A nanobody against a YdhG-like protein

The surface covered by this nanobody was a patch of beta strands and neighbouring loops on a YdhG-like domain-containing protein from Actinomycetota. Every structure and binding outcome described here was computed, not measured.

Target sequence: MQAYIAAMPDWKSGVGRRLDALIERTVPGVRKAVKWNSPLYGGEGEGWFLGIHCFKRYVKLAFFRGTSLDPMPPGESRSNDTRYFHIHEGDDLDERQLADWVRQASQLPGERM

Starting nanobody: QVQLQESGGGLVQAGGSLRLSCAASGNTFSTRIYGWYRQAPGKEREFVAGISNEGSTNYADSVKGRFTISRDNAKNTVYLQMNSLKPEDTAVYYCAVFENFLPDDLGDVDYWGQGTQVTVSS

Co-folded model of the target and the binder:
């Protein structure tokens, strides 16, 4: 996990560090793995509630049970349950909203990868 | 930049087999995730199979047990072995490279190949 975050290109490494710290504070003992070239976070039990996906121009957060979150993350997906949140260079991160989504998502059934 | 070139398509009878190849350019092949998609006439492009940099695989339900994705890091090549072919497998098959595995989000594919036609006659 930490080696992946440190190797994230340009401004994304800083965002990765902020997100990782926020997730750890919000869900103590959170499970972490890198699978399919993506950081994954899981609560108790099996499965994953959040993925961090690096793209050329943005970082995409995947909330695998995102349709069950309040408020629902704005990024639509083709799946029935997943919602996305996009982070671009220079965005001000609403860490309260992000932490609230992380807390809610950690209490829902995880996604198998 | 990565360039992808598919080959191995053609006409085959139902029940037959084909092996598709995707030659990838670039010096980072072993660290990348690759996949195959297909598009039949009048339909949206759909996921067929994916292979991670660690060799883990994922398949669409419609092809499980019949298709096998593999990779050869020494040759910078991804393969799709297609067995027990059916007329509904008729499509243009595209090689794709991903930074992340989100098979239902076509907008996040990094690079597409040119496509190779597969036609399965009854």
């Amino acid at each position: 996990m930490q080696a992946y975050i440190a190797a994230m290109p340009d401004w994304k490494s800083g965002v990765g560090r902020r997100l990782d710290a926020l997730i750890e504070r919000t869900v103590p003992g959170v499970r972490k793995a890198v699978k399919w070239n993506s950081p994954l976070y899981g609560g108790e039990g099996e499965g994953w509630f959040l993925g961090i996906h690096c793209f050329k121009r943005y970082v995409k957060l995947a909330f695998f049970r995102g349709t069950s979150l309040d408020p629902m993350p704005p990024g639509e997906s083709r799946s029935n349950d997943t919602r996305y949140f996009h982070i671009h260079e220079g965005d001000d991160l609403d860490e309260r909203q992000l932490a609230d989504w992380v807390r809610q998502a950690s209490q829902l059934p995880g996604e198998r990868m | 930049q990565v360039q992808l070139q598919e080959s191995g398509g053609g006409l085959v009878q139902a029940g037959g087999s084909l092996r598709l190849s995707c030659a990838a350019s670039g010096n980072t092949f072993s660290t990348r995730i690759y996949g195959w998609y297909r598009q039949a006439p009048g339909k949206e492009r759909e996921f067929v199979a994916g292979i991670s940099n660690e060799g883990s695989t994922n398949y669409a339900d419609s092809v499980k047990g019949r298709f096998t994705i593999s990779r050869d890091n020494a040759k910078n090549t991804v393969y799709l072995q297609m067995n027990s072919l059916k007329p509904e497998d008729t499509a243009v098959y595209y090689c794709a490279v991903f930074e992340n595995f989100l098979p239902d989000d076509l907008g996040d594919v990094d690079y597409w190949g040119q496509g190779t036609q597969v036609t399965v006659s009854s």

Residues are numbered sequentially along each chain, without an antibody numbering scheme. All substitutions were in the nanobody, and each variant was built on and compared with the best design so far, called the reference. The first reference was the starting nanobody, which could not be placed confidently on the target.

S52→A and N58→A, both in CDR2, brought a predicted gain in complex formation. The nanobody now had a defined pose, with both alanines against target W36. Small nonpolar side chains plausibly suited the tryptophan ring better than polar ones, though their separate contributions were unknown. This variant became the reference.

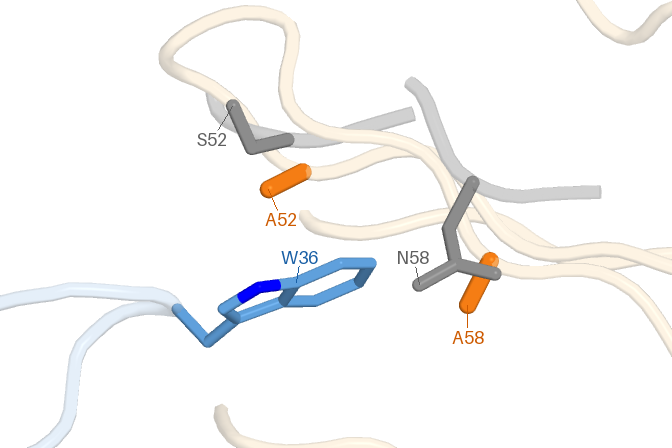
S52→A and N58→A beside target W36, with old side chains in gray, new ones in orange and the target in blue. Here and below, any dashes link polar atoms that lie close in one sampled model; the text follows the consensus of the predictions, so the two can differ.

What E54→S in CDR2 with F101→L and D104→E in CDR3 did, basically, was reduce predicted binding. In the reference, E54 hydrogen-bonded to the backbone of target W36, F101 lay against target W36, H53 and M113, and D104 hydrogen-bonded to target R78 and Y84. The variant had no reliable pose, so the responsible substitution could not be identified.

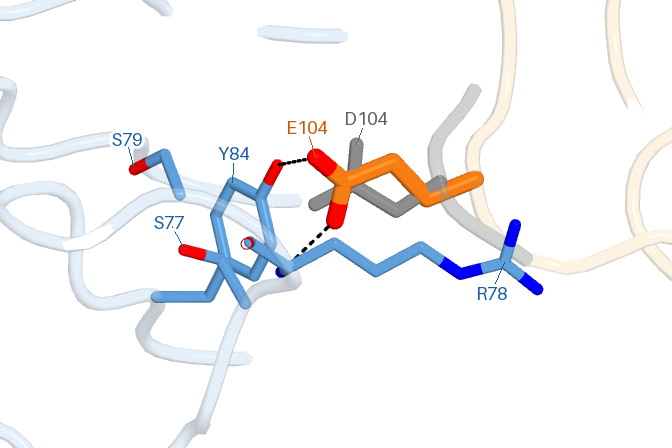
D104→E with target S77, R78, S79 and Y84.

E99→R in CDR3 left predicted binding essentially unaltered. The arginine kept the backbone hydrogen bond to target N37 and added packing against target F55. However, nanobody T31 and N53 lost their bonds to N37, and nanobody D108 its salt bridge to target K60, so gains and losses may have cancelled. The reference stayed.

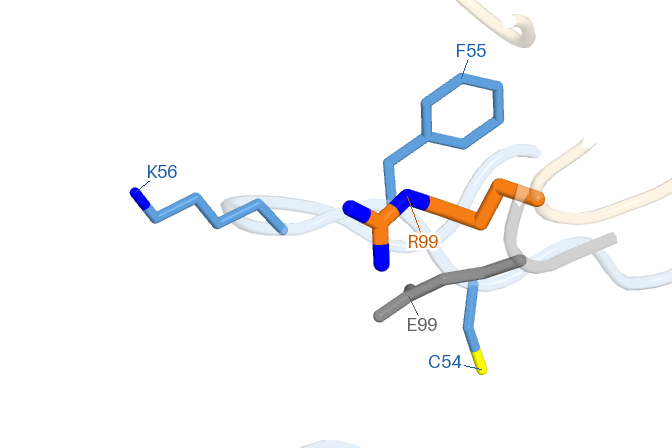
E99→R with target C54, F55 and K56.

For N100→L in CDR3, the computed consequence was a loss in binding. The asparagine had rested against target H53 and F55 and hydrogen-bonded to the backbone of target C54. Leucine has a branched side chain that cannot make such a bond, but with no dependable pose it was unclear whether shape or polarity mattered.

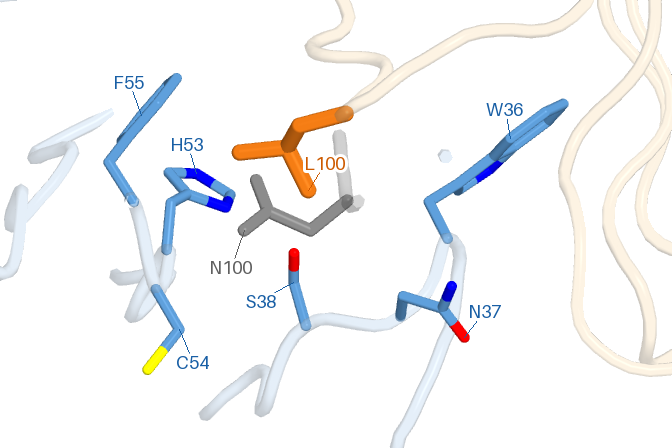
N100→L with target W36, N37, S38, H53, C54 and F55.

Combining N100→L with F101→Y and D104→G also reduced predicted binding. Again no pose was convincing. Tyrosine added a hydroxyl to a ring that had been packed against the target, and glycine removed the side chain that reached target R78 and Y84. Since N100→L had been harmful alone, neither could be judged separately.

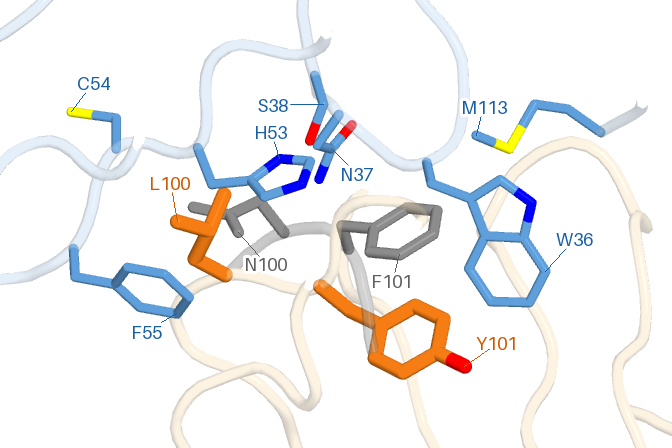
N100→L and F101→Y laid onto the earlier design's pose, with target W36, N37, S38, H53, C54, F55 and M113.

What T31→D in CDR1 with G50→D and S56→G in CDR2 produced was weaker predicted binding. The backbone of T31 had bonded to target N37, while G50 grazed target W36 and S56 leaned on it. The pose became uncertain. Putting a carboxylate near the tryptophan or removing the serine's packing could each have been costly.

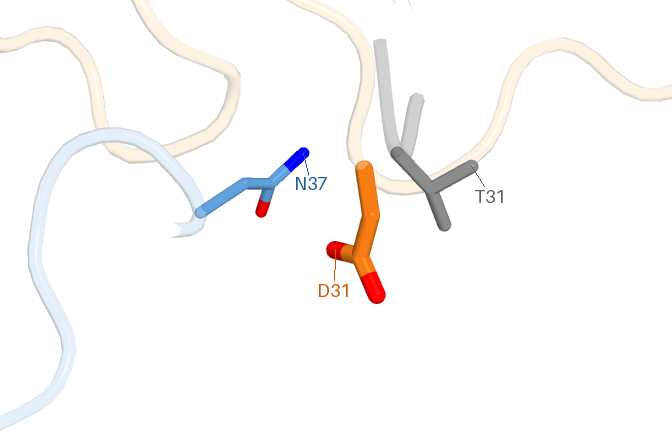
T31→D laid onto the earlier design's pose, beside target N37.

I51→L in CDR2 with N100→F and D104→Y made no real difference to modelled complex formation. Position 51 still only brushed target W36. F100 spread over target N37, H53, C54 and F55, so neither bulk nor the missing hydrogen bond simply explained the earlier leucine result. Y104 lay against target R78 and S79 without the aspartate's hydrogen bonds, and nanobody D105 picked up bonds to target S77 and R78. Contacts from CDR1 and CDR2 to N37 were lost, and the variant was not kept.

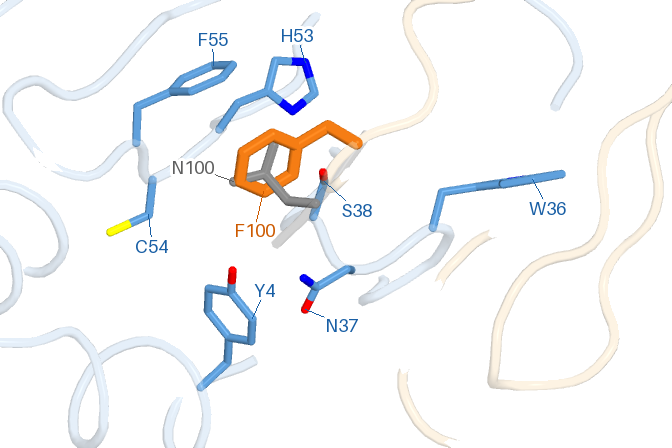
N100→F with target Y4, W36, N37, S38, H53, C54 and F55.

I33→T in CDR1, N53→V in CDR2 and L102→P in CDR3 together left predicted binding about where it was. T33 and P102 still rested on target W36, but positions 31, 33 and 53 let go of target N37, while the backbone of nanobody R45 gained a bond to target R78. Those N37 contacts appeared dispensable here. The reference was unchanged.

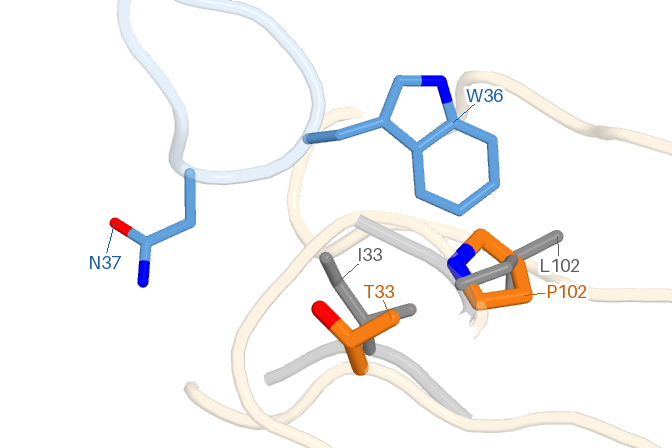
I33→T and L102→P with target W36 and N37.

What F101→L with D104→R produced was much the same predicted binding. L101 kept the main-chain hydrogen bond to target W36, added one to target S38, and packed against target H53 and F64 instead of W36, H53 and M113. R104 found no lasting partner, so the aspartate's bonds could evidently be spared in this combination. The pair was not adopted.

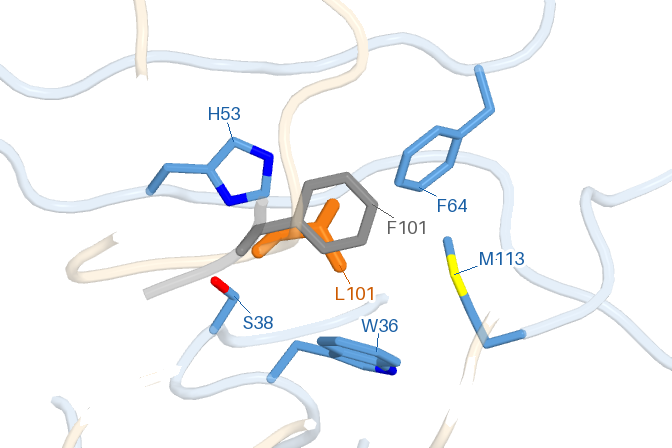
F101→L with target W36, S38, H53, F64 and M113.

A58→L had no appreciable consequence for computed binding. Leucine lay against target W36 just as alanine had, suggesting that this position had room for a larger nonpolar group but gained nothing from it. Alanine stayed.

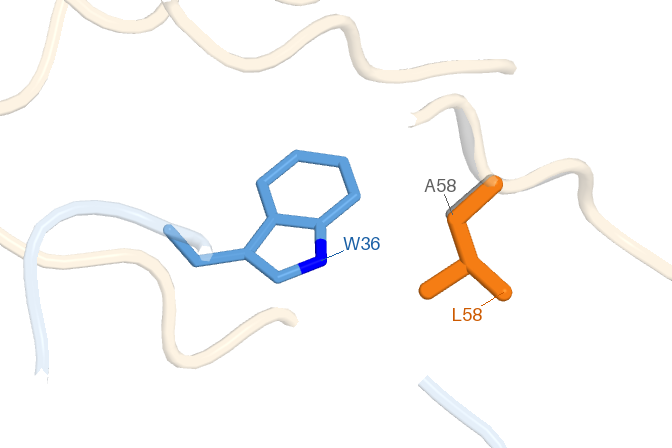
A58→L beside target W36, with the old nanobody laid onto the new pose.

What N100→G, F101→L and D104→R did together was boost predicted binding by a large margin. G100 made only glancing contacts, but L101 gave up its main-chain bond to target W36 and settled onto the strands, against target S38, G51, I52, H53 and A62. Nanobody L102 reached target F64 and T82, R104 formed a salt bridge with target E111, and nanobody E99 exchanged its bond to target N37 for one to H53.

Because F101→L with D104→R had been neutral, the glycine made the difference in this background. Its flexibility and lack of a side chain probably let CDR3 seat itself differently. This variant became the reference.

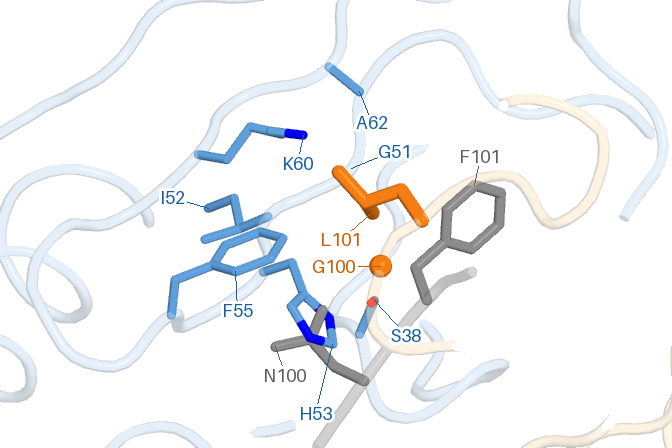
F101→L and N100→G with target S38, G51, I52, H53, F55, K60 and A62.

L102→N produced weaker predicted binding. Leucine had packed against target F64, T82 and M113, whereas asparagine only skimmed these and E111. A polar amide was presumably a poor replacement on this largely nonpolar patch, and leucine was retained.

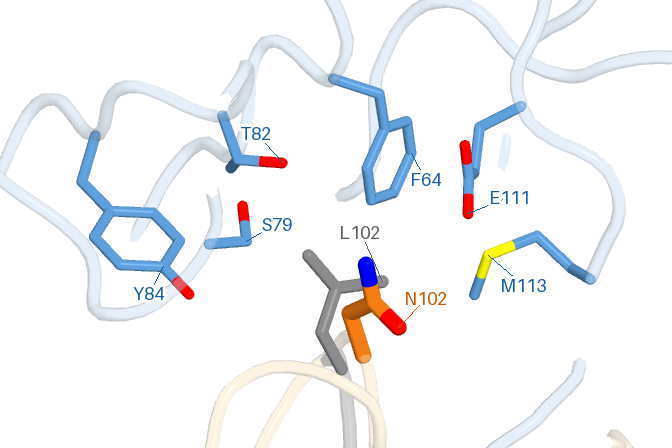
L102→N with target F64, S79, T82, Y84, E111 and M113.

A58→L with P103→N in CDR3 led to a large loss in modelled binding. Position 58 still touched target W36, but N103 abandoned the proline's packing on that ring and hydrogen-bonded to target Y84. Nanobody L101 lost target A62, L102 lost target F64, and the older backbone bonds to W36 and N37 returned. As A58→L had been harmless in the previous reference, the likelier cause was removal of a proline that held the loop in shape.

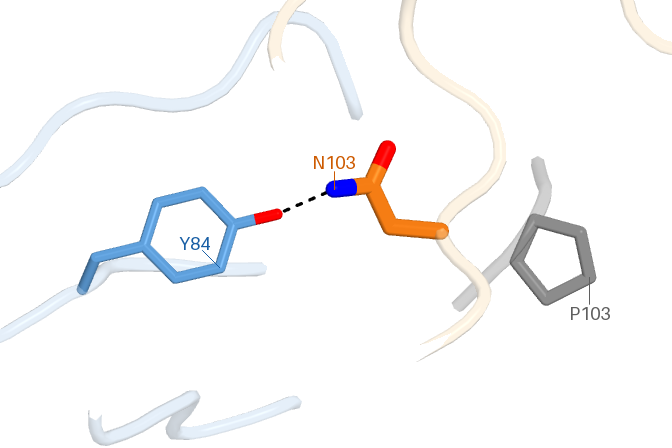
P103→N beside target Y84, with the old nanobody laid onto the new pose.

G100→N with D110→V, both in CDR3, sharply reduced predicted binding. Position 110 had no persistent target contact before or after. The restored asparagine pressed on target H53, nanobody E99 lost its bond to that histidine, and nanobody I33 and N53 lost target N37. This fitted the benefit of glycine at 100, although an indirect effect of the valine could not be excluded.

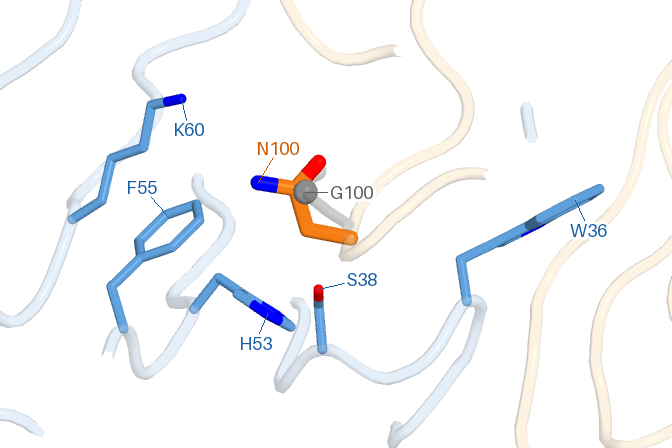
G100→N with target W36, S38, H53, F55 and K60.

What A52→L with N53→L produced was much weaker predicted binding. A52 had sat against target W36 and N53 had hydrogen-bonded to target N37, but the variant could not be placed with confidence. Since valine at 53 had been tolerated in an earlier combination, crowding of the tryptophan by L52 seemed the more plausible explanation, though it was not tested alone.

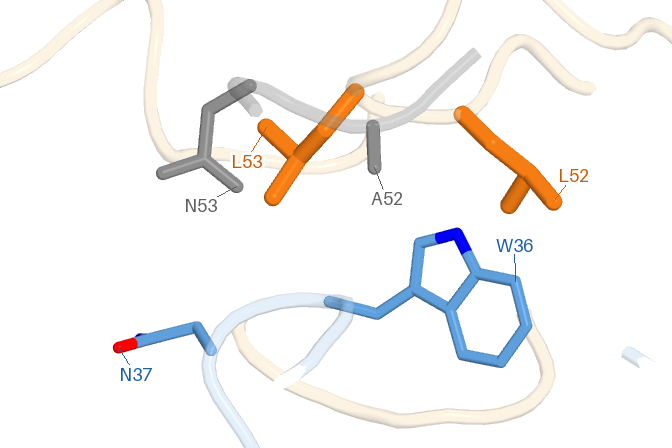
A52→L and N53→L with target W36 and N37.

E99→R, now made on the reference carrying G100, L101 and R104, gave a predicted gain in complex formation. Arginine gave up the glutamate's hydrogen bond to target H53 and kept the packing on target F55, while nanobody L101 gained contact with target F64 and D105 with target S77. The substitution had been neutral before, so its value apparently depended on the rearranged loop, though the contacts did not fully explain why. This variant became the reference.

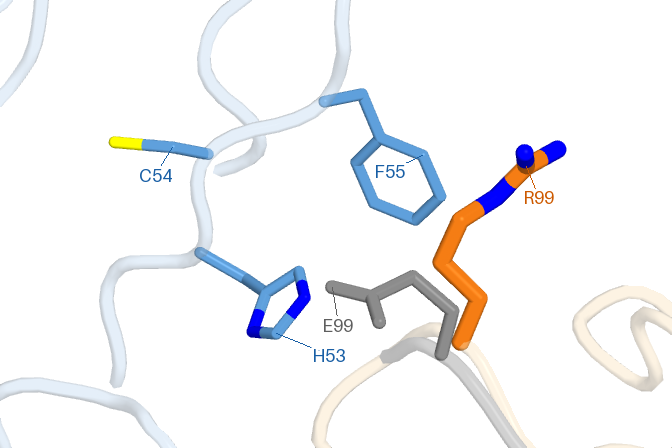
E99→R with target H53, C54 and F55.

That design was the best overall, with a confidently modelled interface and far better predicted binding than the start. It carried S52→A, N58→A, E99→R, N100→G, F101→L and D104→R.

Final nanobody: QVQLQESGGGLVQAGGSLRLSCAASGNTFSTRIYGWYRQAPGKEREFVAGIANEGSTAYADSVKGRFTISRDNAKNTVYLQMNSLKPEDTAVYYCAVFRGLLPRDLGDVDYWGQGTQVTVSS

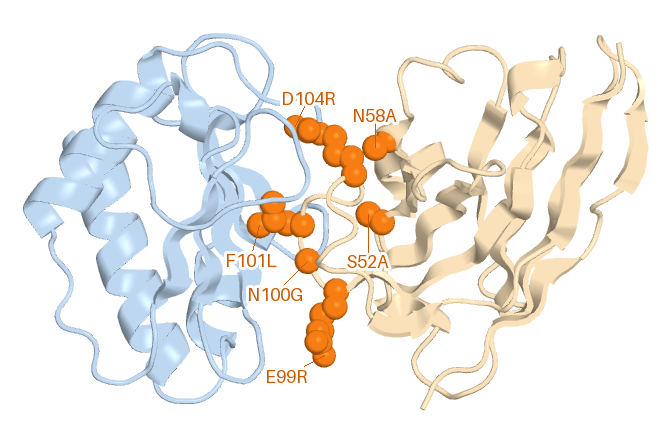
The final complex, with the target in pale blue, the nanobody in pale orange and side chains that differ from the start as orange spheres.

For this target, the predictions favored enclosing W36 with nanobody I33, A52, S56, A58 and P103, with a small residue at 52 and more latitude at 58. They also favored nonpolar packing from CDR3: L101 on the strands around target I52, H53 and A62, and L102 on target F64 and T82, preceded by glycine at 100 and followed by proline at 103. With that loop in place, arginine was preferred to glutamate at 99, against target F55.

Polar contacts completed the modelled interface. Nanobody R104 paired with target D81 and E111 despite the nearby positive charge of target R65, D108 paired with target K60, and D105 hydrogen-bonded to target R78 and Y84. Nanobody E54 bonded to the backbone of target W36, and T31 and N53 to target N37. The predictions argued against leucine at 100 and a polar amide at 102 and, less certainly because other substitutions came with them, against bulk at 52, a return to asparagine at 100 and loss of the proline at 103.